Shaping a nanobody against an ATPase N-terminal domain

How does a binder cover a surface that is part grease and part charge? This site, on an ATPase F1/V1/A1 complex alpha/beta subunit N-terminal domain-containing protein from an Armatimonadota bacterium, mixed aliphatic side chains, prolines and tyrosine with several glutamates. Nonpolar groups gain from being buried, while carboxylates pay for losing their water unless they find a new partner.

The target sequence: MVVGKIWRISGPLVIAENMKGAQVYEVVEVGDEALIGEIIGLEGDRAIIQVYEDTGGLTVGEKVVGTGKPLLPY

The starting design, a 125-residue nanobody: QVQLVESGGGSVQAGGSLRLSCAASGNTSSLLAMGWFRQGPGKEREGVASILWNIDKTYYTDSVKGRFTISQDNAKNTIYLQMNSLKPEDTAMYFCAGANTPRIRNLKPENFAYWGRGTQVTVSS

Here is the predicted structure of the unmutated complex.
């Protein structure tokens, strides 16, 4: 289980650091509220995450928790 | 098009339990999440619980936390709502809903594209 932290917030995009072992398309829980996001890119140990809910309540340094699973339909 | 069919509604006394089921059929290739909504007499429709399919992530409105449990059966495209410790204020028509978006945490009906016809739950005091 990968646990990183928010490094940068830019609108619906969140960049998390300490994401070694995370995978593109992996669903992540972003922040203390565990907002659902999806990794859309990896650069070193950083992950570029598209967050599906409003990011206005997030702050840099909040946790990012990998689920190890992608979004899939029924 | 997705078809949602609820079952399991009925009448119980306060403190009792019911289990609702909702089966999804048709083209579910874009169906990412499902949930339960309810509408009591003279009230607006409100979200009860939701679940994100592959992640098995669940959300609940505050008034049902600890009493209701949403779950799913991957093999049958079916979700359930186990309702325990029922109260008269839980009396409502319960609707199954489906979403093409993972935006299900806030339980807003506008994020759900598919709706069942509902099943009545009546809790007497």
């Amino acid at each position: 289980m990968v646990v990183g932290k928010i490094w940068r917030i830019s609108g619906p995009l969140v960049i998390a650091e300490n994401m070694k072992g995370a995978q593109v398309y992996e669903v992540v829980e972003v922040g203390d509220e565990a907002l659902i996001g999806e990794i859309i890119g990896l650069e070193g140990d950083r992950a570029i995450i598209q967050v599906y809910e409003d990011t206005g309540g997030l702050t840099v340094g909040e946790k990012v928790v990998g689920t190890g699973k992608p979004l899939l339909p029924y | 098009q997705v078809q949602l069919v609820e079952s399991g509604g009925g009448s119980v006394q306060a403190g009792g339990s019911l289990r609702l089921s909702c089966a999804a059929s048709g083209n579910t290739s874009s169906l990412l999440a499902m949930g339960w909504f309810r509408q009591g007499p003279g009230k607006e429709r409100e979200g009860v619980a939701s679940i994100l399919w592959n992640i098995d992530k669940t959300y609940y409105t505050d008034s049902v936390k600890g009493r209701f449990t949403i779950s799913q059966d991957n093999a049958k495209n079916t979700i359930y709502l186990q309702m325990n410790s029922l109260k008269p204020e839980d009396t409502a028509m319960y609707f199954c809903a489906g979403a093409n978006t993972p935006r299900i945490r806030n339980l807003k009906p506008e994020n759900f594209a598919y709706w069942g016809r509902g099943t009545q739950v009546t809790v007497s005091s």

Residues were numbered sequentially along each chain, not by an antibody scheme. Nothing was measured: the structures were predicted, and each outcome came from comparing computed scores for the interface. Every mutant was made from, and judged against, the best design so far, called the parent.

1. The first mutant combined L52→F in CDR2 with P102→I in CDR3. The binder's L52 had rested on target I36, and P102 against target Y52 and L71. Predicted binding was reduced. Both new side chains kept those partners, and F52 also reached target L71, but the nanobody shifted and its T28 and L31 lost their hydrogen bonds to target Y74. Either substitution could have been responsible.

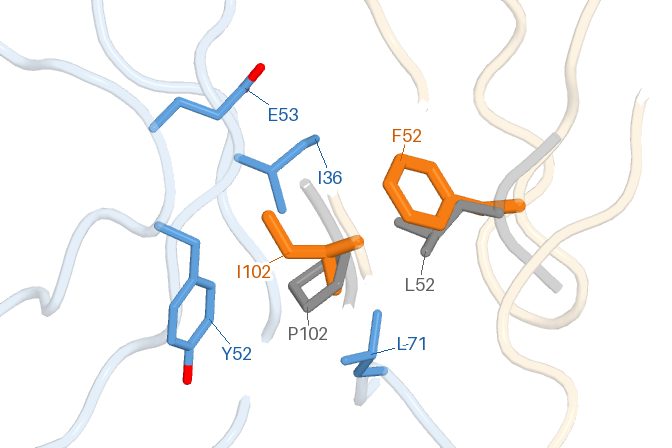
Binder L52→F and P102→I, with old side chains in gray, new ones in orange, and target I36, Y52, E53 and L71 in blue. Each close-up shows one of several predicted models, with close polar atoms joined by dashes; the text goes by what most predictions agree on, which may be fewer bonds.

2. W53→L replaced a CDR2 tryptophan that had lain across target L72, P73 and Y74 and hydrogen-bonded to the P73 backbone. Predicted affinity was higher, and this mutant became the parent. L53 itself made no lasting contact. The nanobody settled differently, with its T28 and L31 releasing target Y74, its L32 meeting target L71 and L72, and its N54 meeting L71. Removing the large ring may have let the neighboring residues seat better on these leucines.

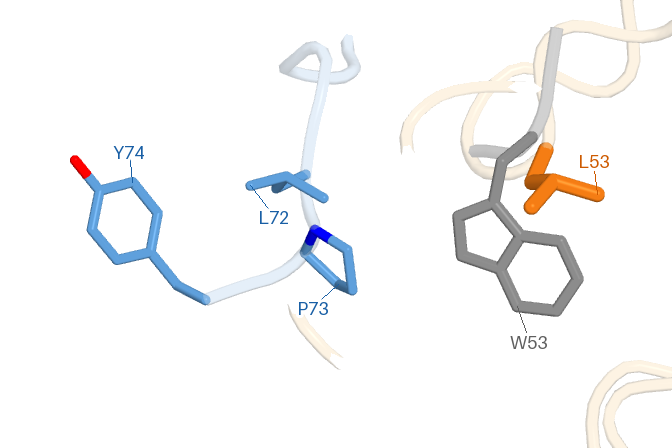
Binder W53→L beside target L72, P73 and Y74.

3. L31→P in CDR1 came together with R105→D in CDR3. L31 had only grazed target L72, whereas R105 had formed salt bridges with target E33 and E53. The pair was predicted to impair binding severely, and no reliable bound arrangement emerged. An aspartate would probably be repelled by the glutamates, though the proline might also have distorted CDR1.

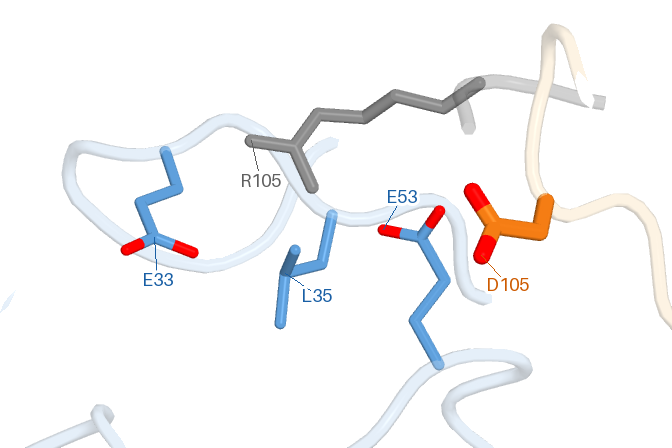
Binder R105→D, overlaid on the parent's pose, with target E33, L35 and E53.

4. N54→E changed a CDR2 residue that had hydrogen-bonded to the backbone of target P70 while nestling against L71, L72 and P73. Predicted binding was greatly reduced. The glutamate kept the nonpolar contacts but lost the hydrogen bond. An asparagine amide can donate to a backbone carbonyl and a carboxylate cannot, so the substitution probably left an unpartnered charge in greasy surroundings.

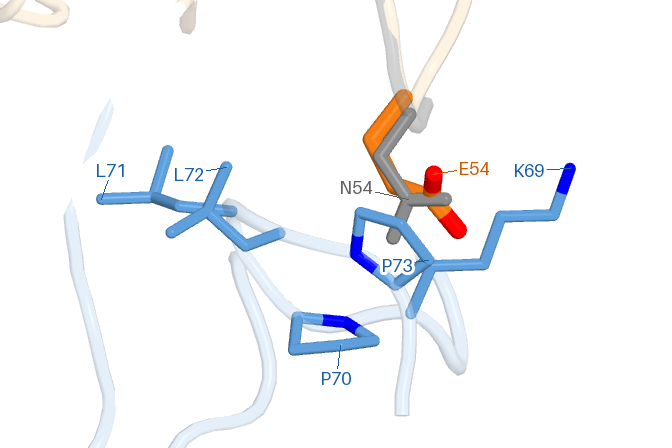
Binder N54→E along the target stretch from K69 to P73.

5. This mutant carried L52→Y and P102→W. In the parent, the binder's L52 touched target I36, and P102 touched target Y52 and L71. It was far inferior by the score, and the nanobody could not be placed with confidence. The larger rings may have crowded the interface, or CDR3 may have missed its proline, but the effects could not be separated.

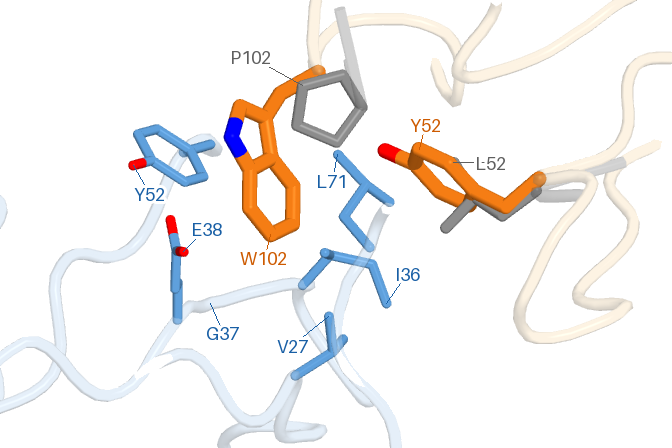
Binder L52→Y and P102→W among target residues including V27, I36, Y52 and L71.

6. R105→P exchanged the binder arginine that had paired with target E33 and E53 for a proline. Predicted affinity was much lower, with no dependable docking geometry to inspect. The likely cost was the loss of a positive charge beside the glutamates, perhaps compounded by proline's restriction of the loop backbone.

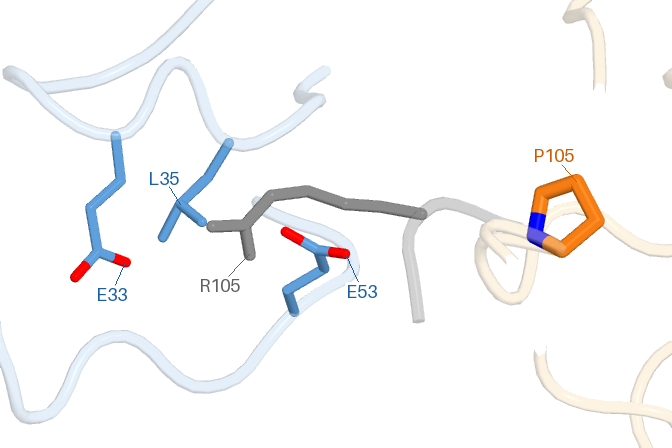
Binder R105→P, superimposed on the parent's pose, near target E33, L35 and E53.

7. P102→L put a flexible aliphatic side chain where the binder's proline had met target Y52 and L71. Predicted binding was sharply reduced. The modelled complex was too uncertain to assign contacts. Since leucine is also nonpolar, the proline probably supplied something more specific, such as its compact shape or its hold on the CDR3 backbone.

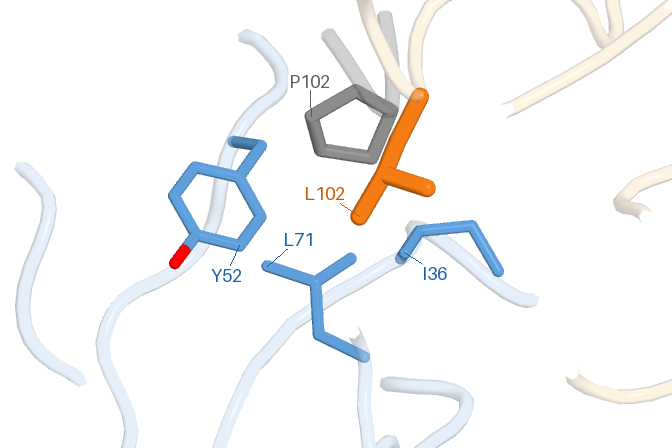
Binder P102→L with target I36, Y52 and L71.

8. P102→W, now on its own, set an indole in the same spot next to target Y52 and L71. This substitution was predicted to impair binding greatly, and it yielded no trustworthy pose. The tryptophan was therefore enough to cause a large drop without the L52→Y that accompanied it in mutant 5, presumably because it could mimic neither proline's outline nor its backbone constraint.

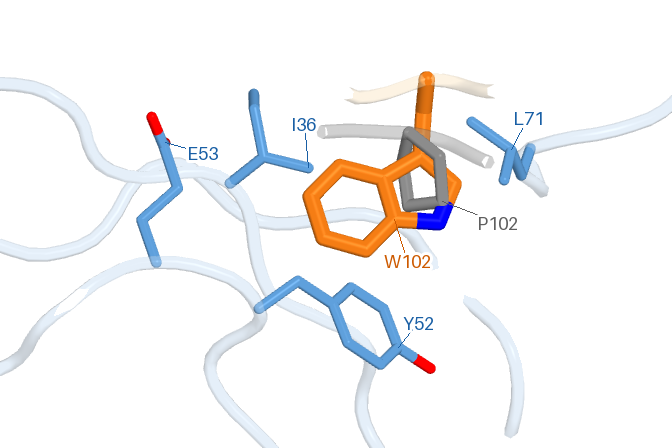
Binder P102→W with target I36, Y52, E53 and L71.

9. P102→A trimmed the ring that had leaned on target Y52 and L71 down to a methyl group. Predicted affinity was far lower. Alanine still touched both target residues, so the contacts alone did not explain the drop. With a small replacement faring badly alongside the large ones, overcrowding could not be the whole story, and the ring itself seemed to matter.

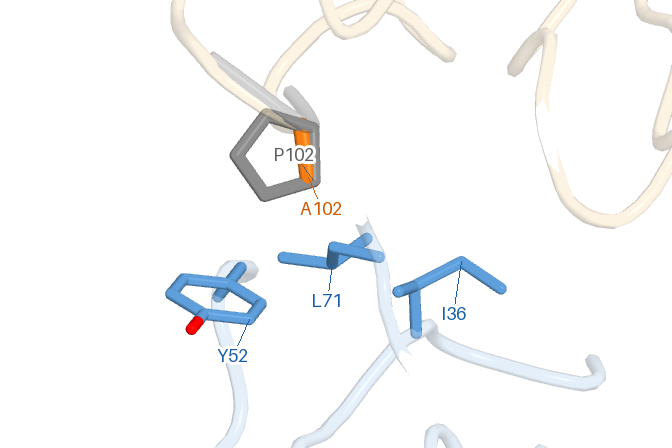
Binder P102→A next to target I36, Y52 and L71.

10. L32→F in CDR1 was paired with R103→S in CDR3. L32 had sat against target L71 and L72, while R103 had lain along target Y52 and hydrogen-bonded to its backbone. By the score, the mutant was far inferior to the parent. F32 retained both leucine partners, and S103 kept the hydrogen bond but no longer packed against the tyrosine. That lost packing, an awkward fit of the phenyl ring, or both could have been the cause.

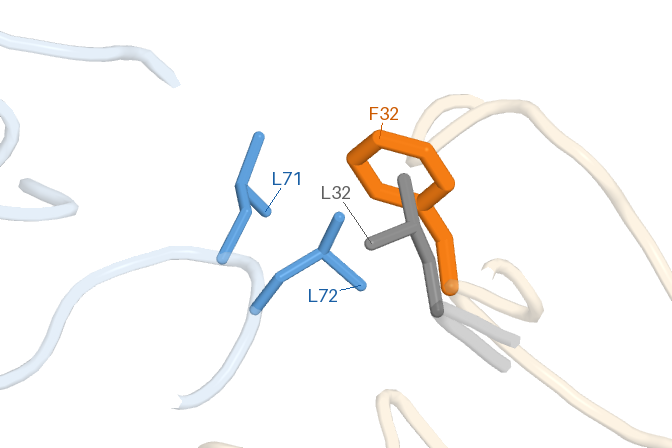
Binder L32→F facing target L71 and L72.

11. I55→W enlarged a CDR2 side chain that had been in contact with target V27. Predicted binding was heavily reduced, and the nanobody's position on the target became uncertain. A plausible reading was that the space over this strand valine suited a compact aliphatic group and had no room for an indole.

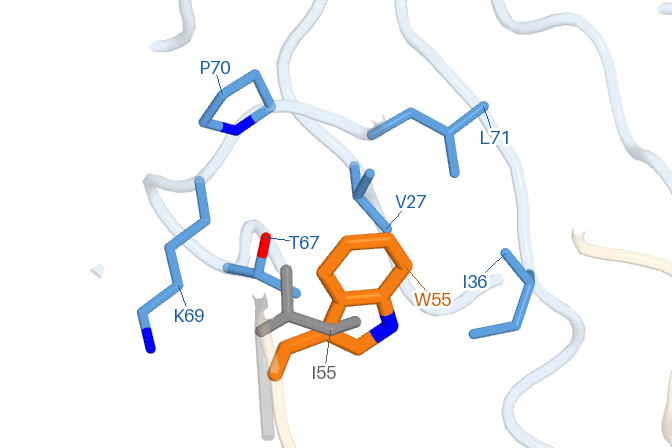
Binder I55→W amid target V27, I36, T67, K69, P70 and L71.

12. L32→I swapped the binder leucine lying on target L71 and L72 for its isomer. The change was predicted to improve binding and was carried forward into the new parent. I32 touched the same leucines, while over in CDR3, R105 traded its salt bridge with target E33 for a hydrogen bond to that residue's backbone. Branching closer to the main chain may have given a snugger fit, although the contacts did not settle the reason.

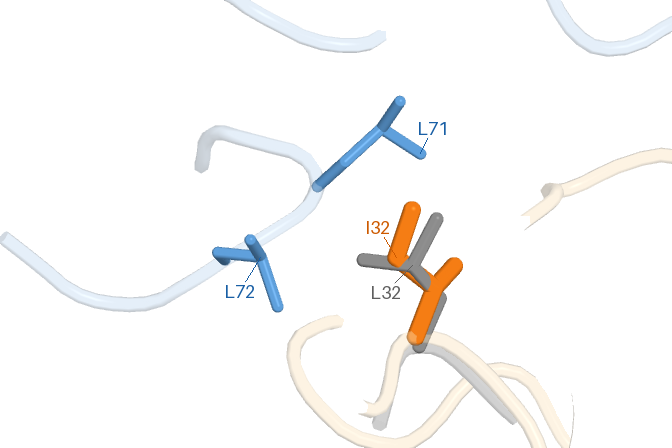
Binder L32→I facing target L71 and L72.

13. R103→W replaced the CDR3 arginine that had both packed against target Y52 and hydrogen-bonded to its backbone. Much lower predicted affinity followed. The tryptophan still lay on the tyrosine, but the hydrogen bond was gone. This mirrored the serine in mutant 10, which had kept only the bond, and suggested that arginine suited the position by providing both.

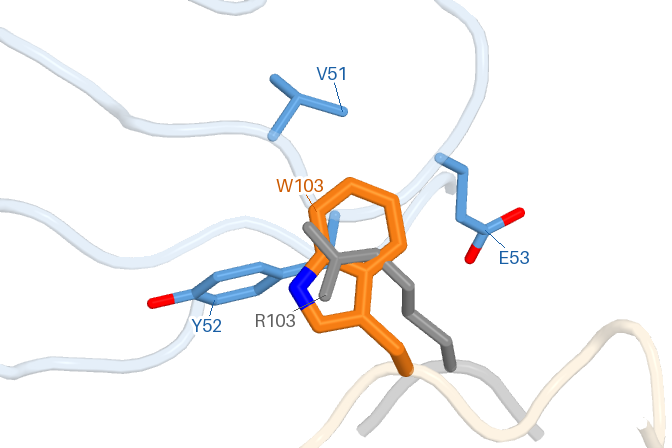
Binder R103→W beside target V51, Y52 and E53.

14. D56→G and Y59→F altered CDR2 at the edge of the interface. D56 had made no consistent contact with the target, and Y59 had just brushed target I36. Predicted binding was improved, so both substitutions joined the parent. Neither new residue engaged the target more than before, but the binder's K57 now rested on target I36, and its R105 gained a hydrogen bond to the backbone of target A34. Glycine may have relaxed the loop or removed an unhelpful negative charge near an acidic surface, though neither substitution could be credited alone.

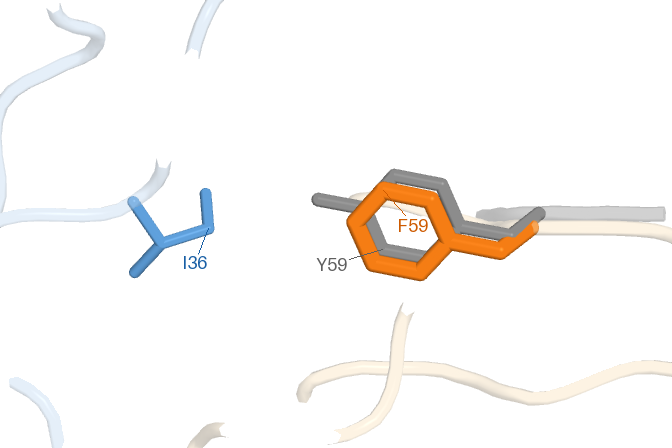
Binder Y59→F near target I36.

15. S29→Y introduced an aromatic ring at a CDR1 position that had only skimmed target L72. Predicted binding was essentially unchanged, and the parent kept its serine. The tyrosine made the same marginal contact, probably because this position lay too far out on the rim for its size to matter.

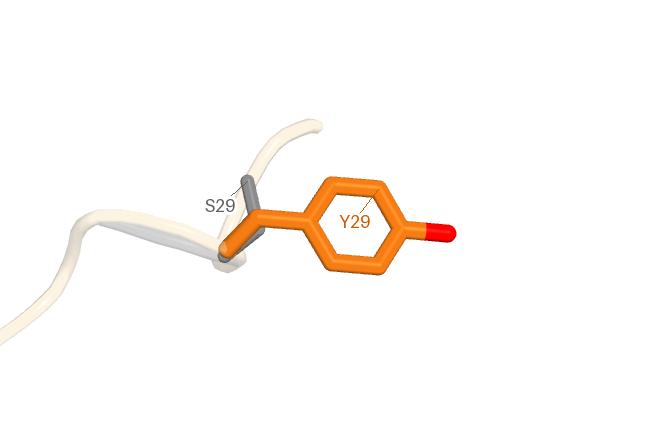
Binder S29→Y, with no target residue near enough to be drawn.

16. R105→G removed a binder side chain that had packed against target E53 and formed a salt bridge with it, from a residue also hydrogen-bonded to the backbones of target E33 and A34. Predicted affinity was lower. The glycine hardly reached E53, and the binder's R103 lost its hydrogen bond to target Y52 as well. The arginine thus appeared to anchor this part of CDR3. The drop was milder than with proline, perhaps because glycine imposed no backbone strain, though the parents also differed.

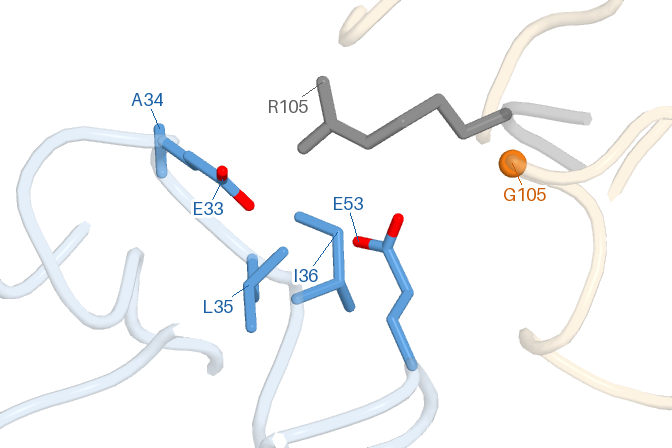
Binder R105→G with target E33, A34, L35, I36 and E53.

17. P102→F placed a phenyl ring where the binder's proline had contacted target Y52 and L71. The mutant was far inferior by the score. F102 touched both residues and the binder's N54 picked up target L71, but the adjacent R103 stopped packing against target Y52. As with the other replacements here, losing the proline probably altered how CDR3 lay on the target.

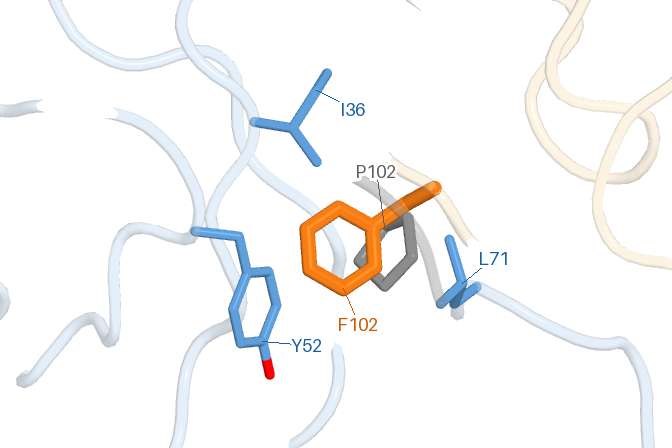
Binder P102→F alongside target I36, Y52 and L71.

18. K57→F changed a CDR2 lysine that had formed a salt bridge with target E29 and leaned on target I36. It was predicted to impair binding. The phenylalanine lay against target E29 and T67 instead, and the binder's R105 lost its hydrogen bond to the backbone of target E33. Nonpolar contact with a glutamate was apparently a poor exchange for a charge pair.

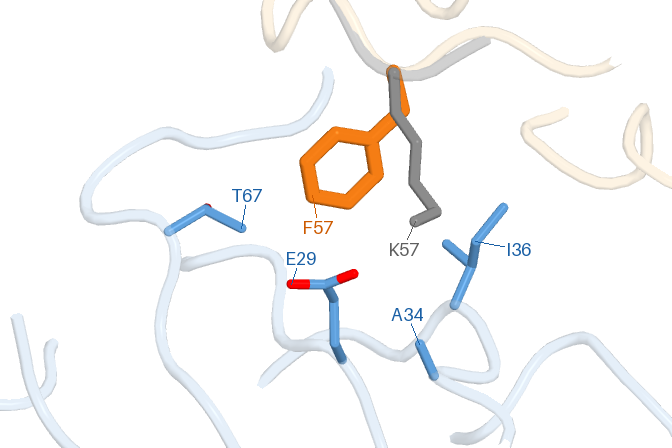
Binder K57→F with target E29, A34, I36 and T67.

The best design overall was mutant 14, which carried W53→L, L32→I, D56→G and Y59→F. Its predicted binding was greatly improved over the start, and its interface was modelled with confidence. Of the substituted residues, only I32 made steady contact with the target, so much of the gain probably came from how the other contact residues were positioned.

Its sequence: QVQLVESGGGSVQAGGSLRLSCAASGNTSSLIAMGWFRQGPGKEREGVASILLNIGKTFYTDSVKGRFTISQDNAKNTIYLQMNSLKPEDTAMYFCAGANTPRIRNLKPENFAYWGRGTQVTVSS

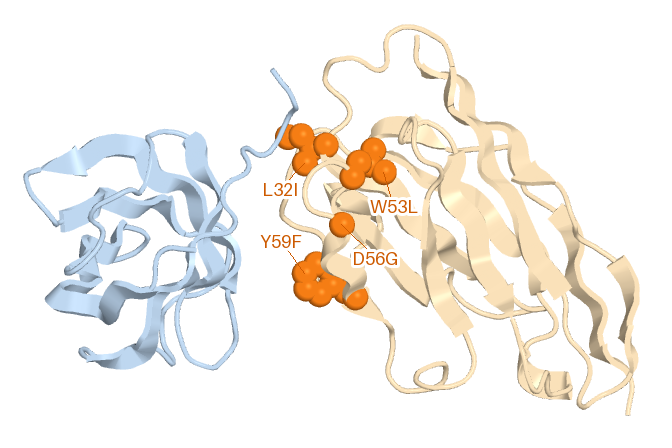
The final complex, with the target in pale blue, the binder in pale orange, and the side chains from L32→I, W53→L, D56→G and Y59→F as orange spheres.

Over the nonpolar part of this target, the predictions favored compact side chains: binder I32 on target L71 and L72, binder L52 on target I36, and binder I55 on target V27 and L71. The best-supported preference was for binder P102 against target Y52 and L71, where every replacement tried, small or large, came with lower predicted affinity.

Around that patch, they favored hydrogen-bond donors and positive charges. Binder N54 bonded to the backbone of target P70, and binder R103 both covered target Y52 and bonded to its backbone. Binder K57 paired with target E29, while binder R105 paired with target E53 and reached the backbones of E33 and A34.

On the binder, the predictions argued against an acid at 54, tryptophan at 53, 55 or 103, and giving up the charge at 57 or 105. Aromatic rings at 32 and 52 also looked unpromising, though they were tried only alongside other substitutions. The favored route was to keep the proline and the polar anchors, and to make conservative or size-reducing changes around them.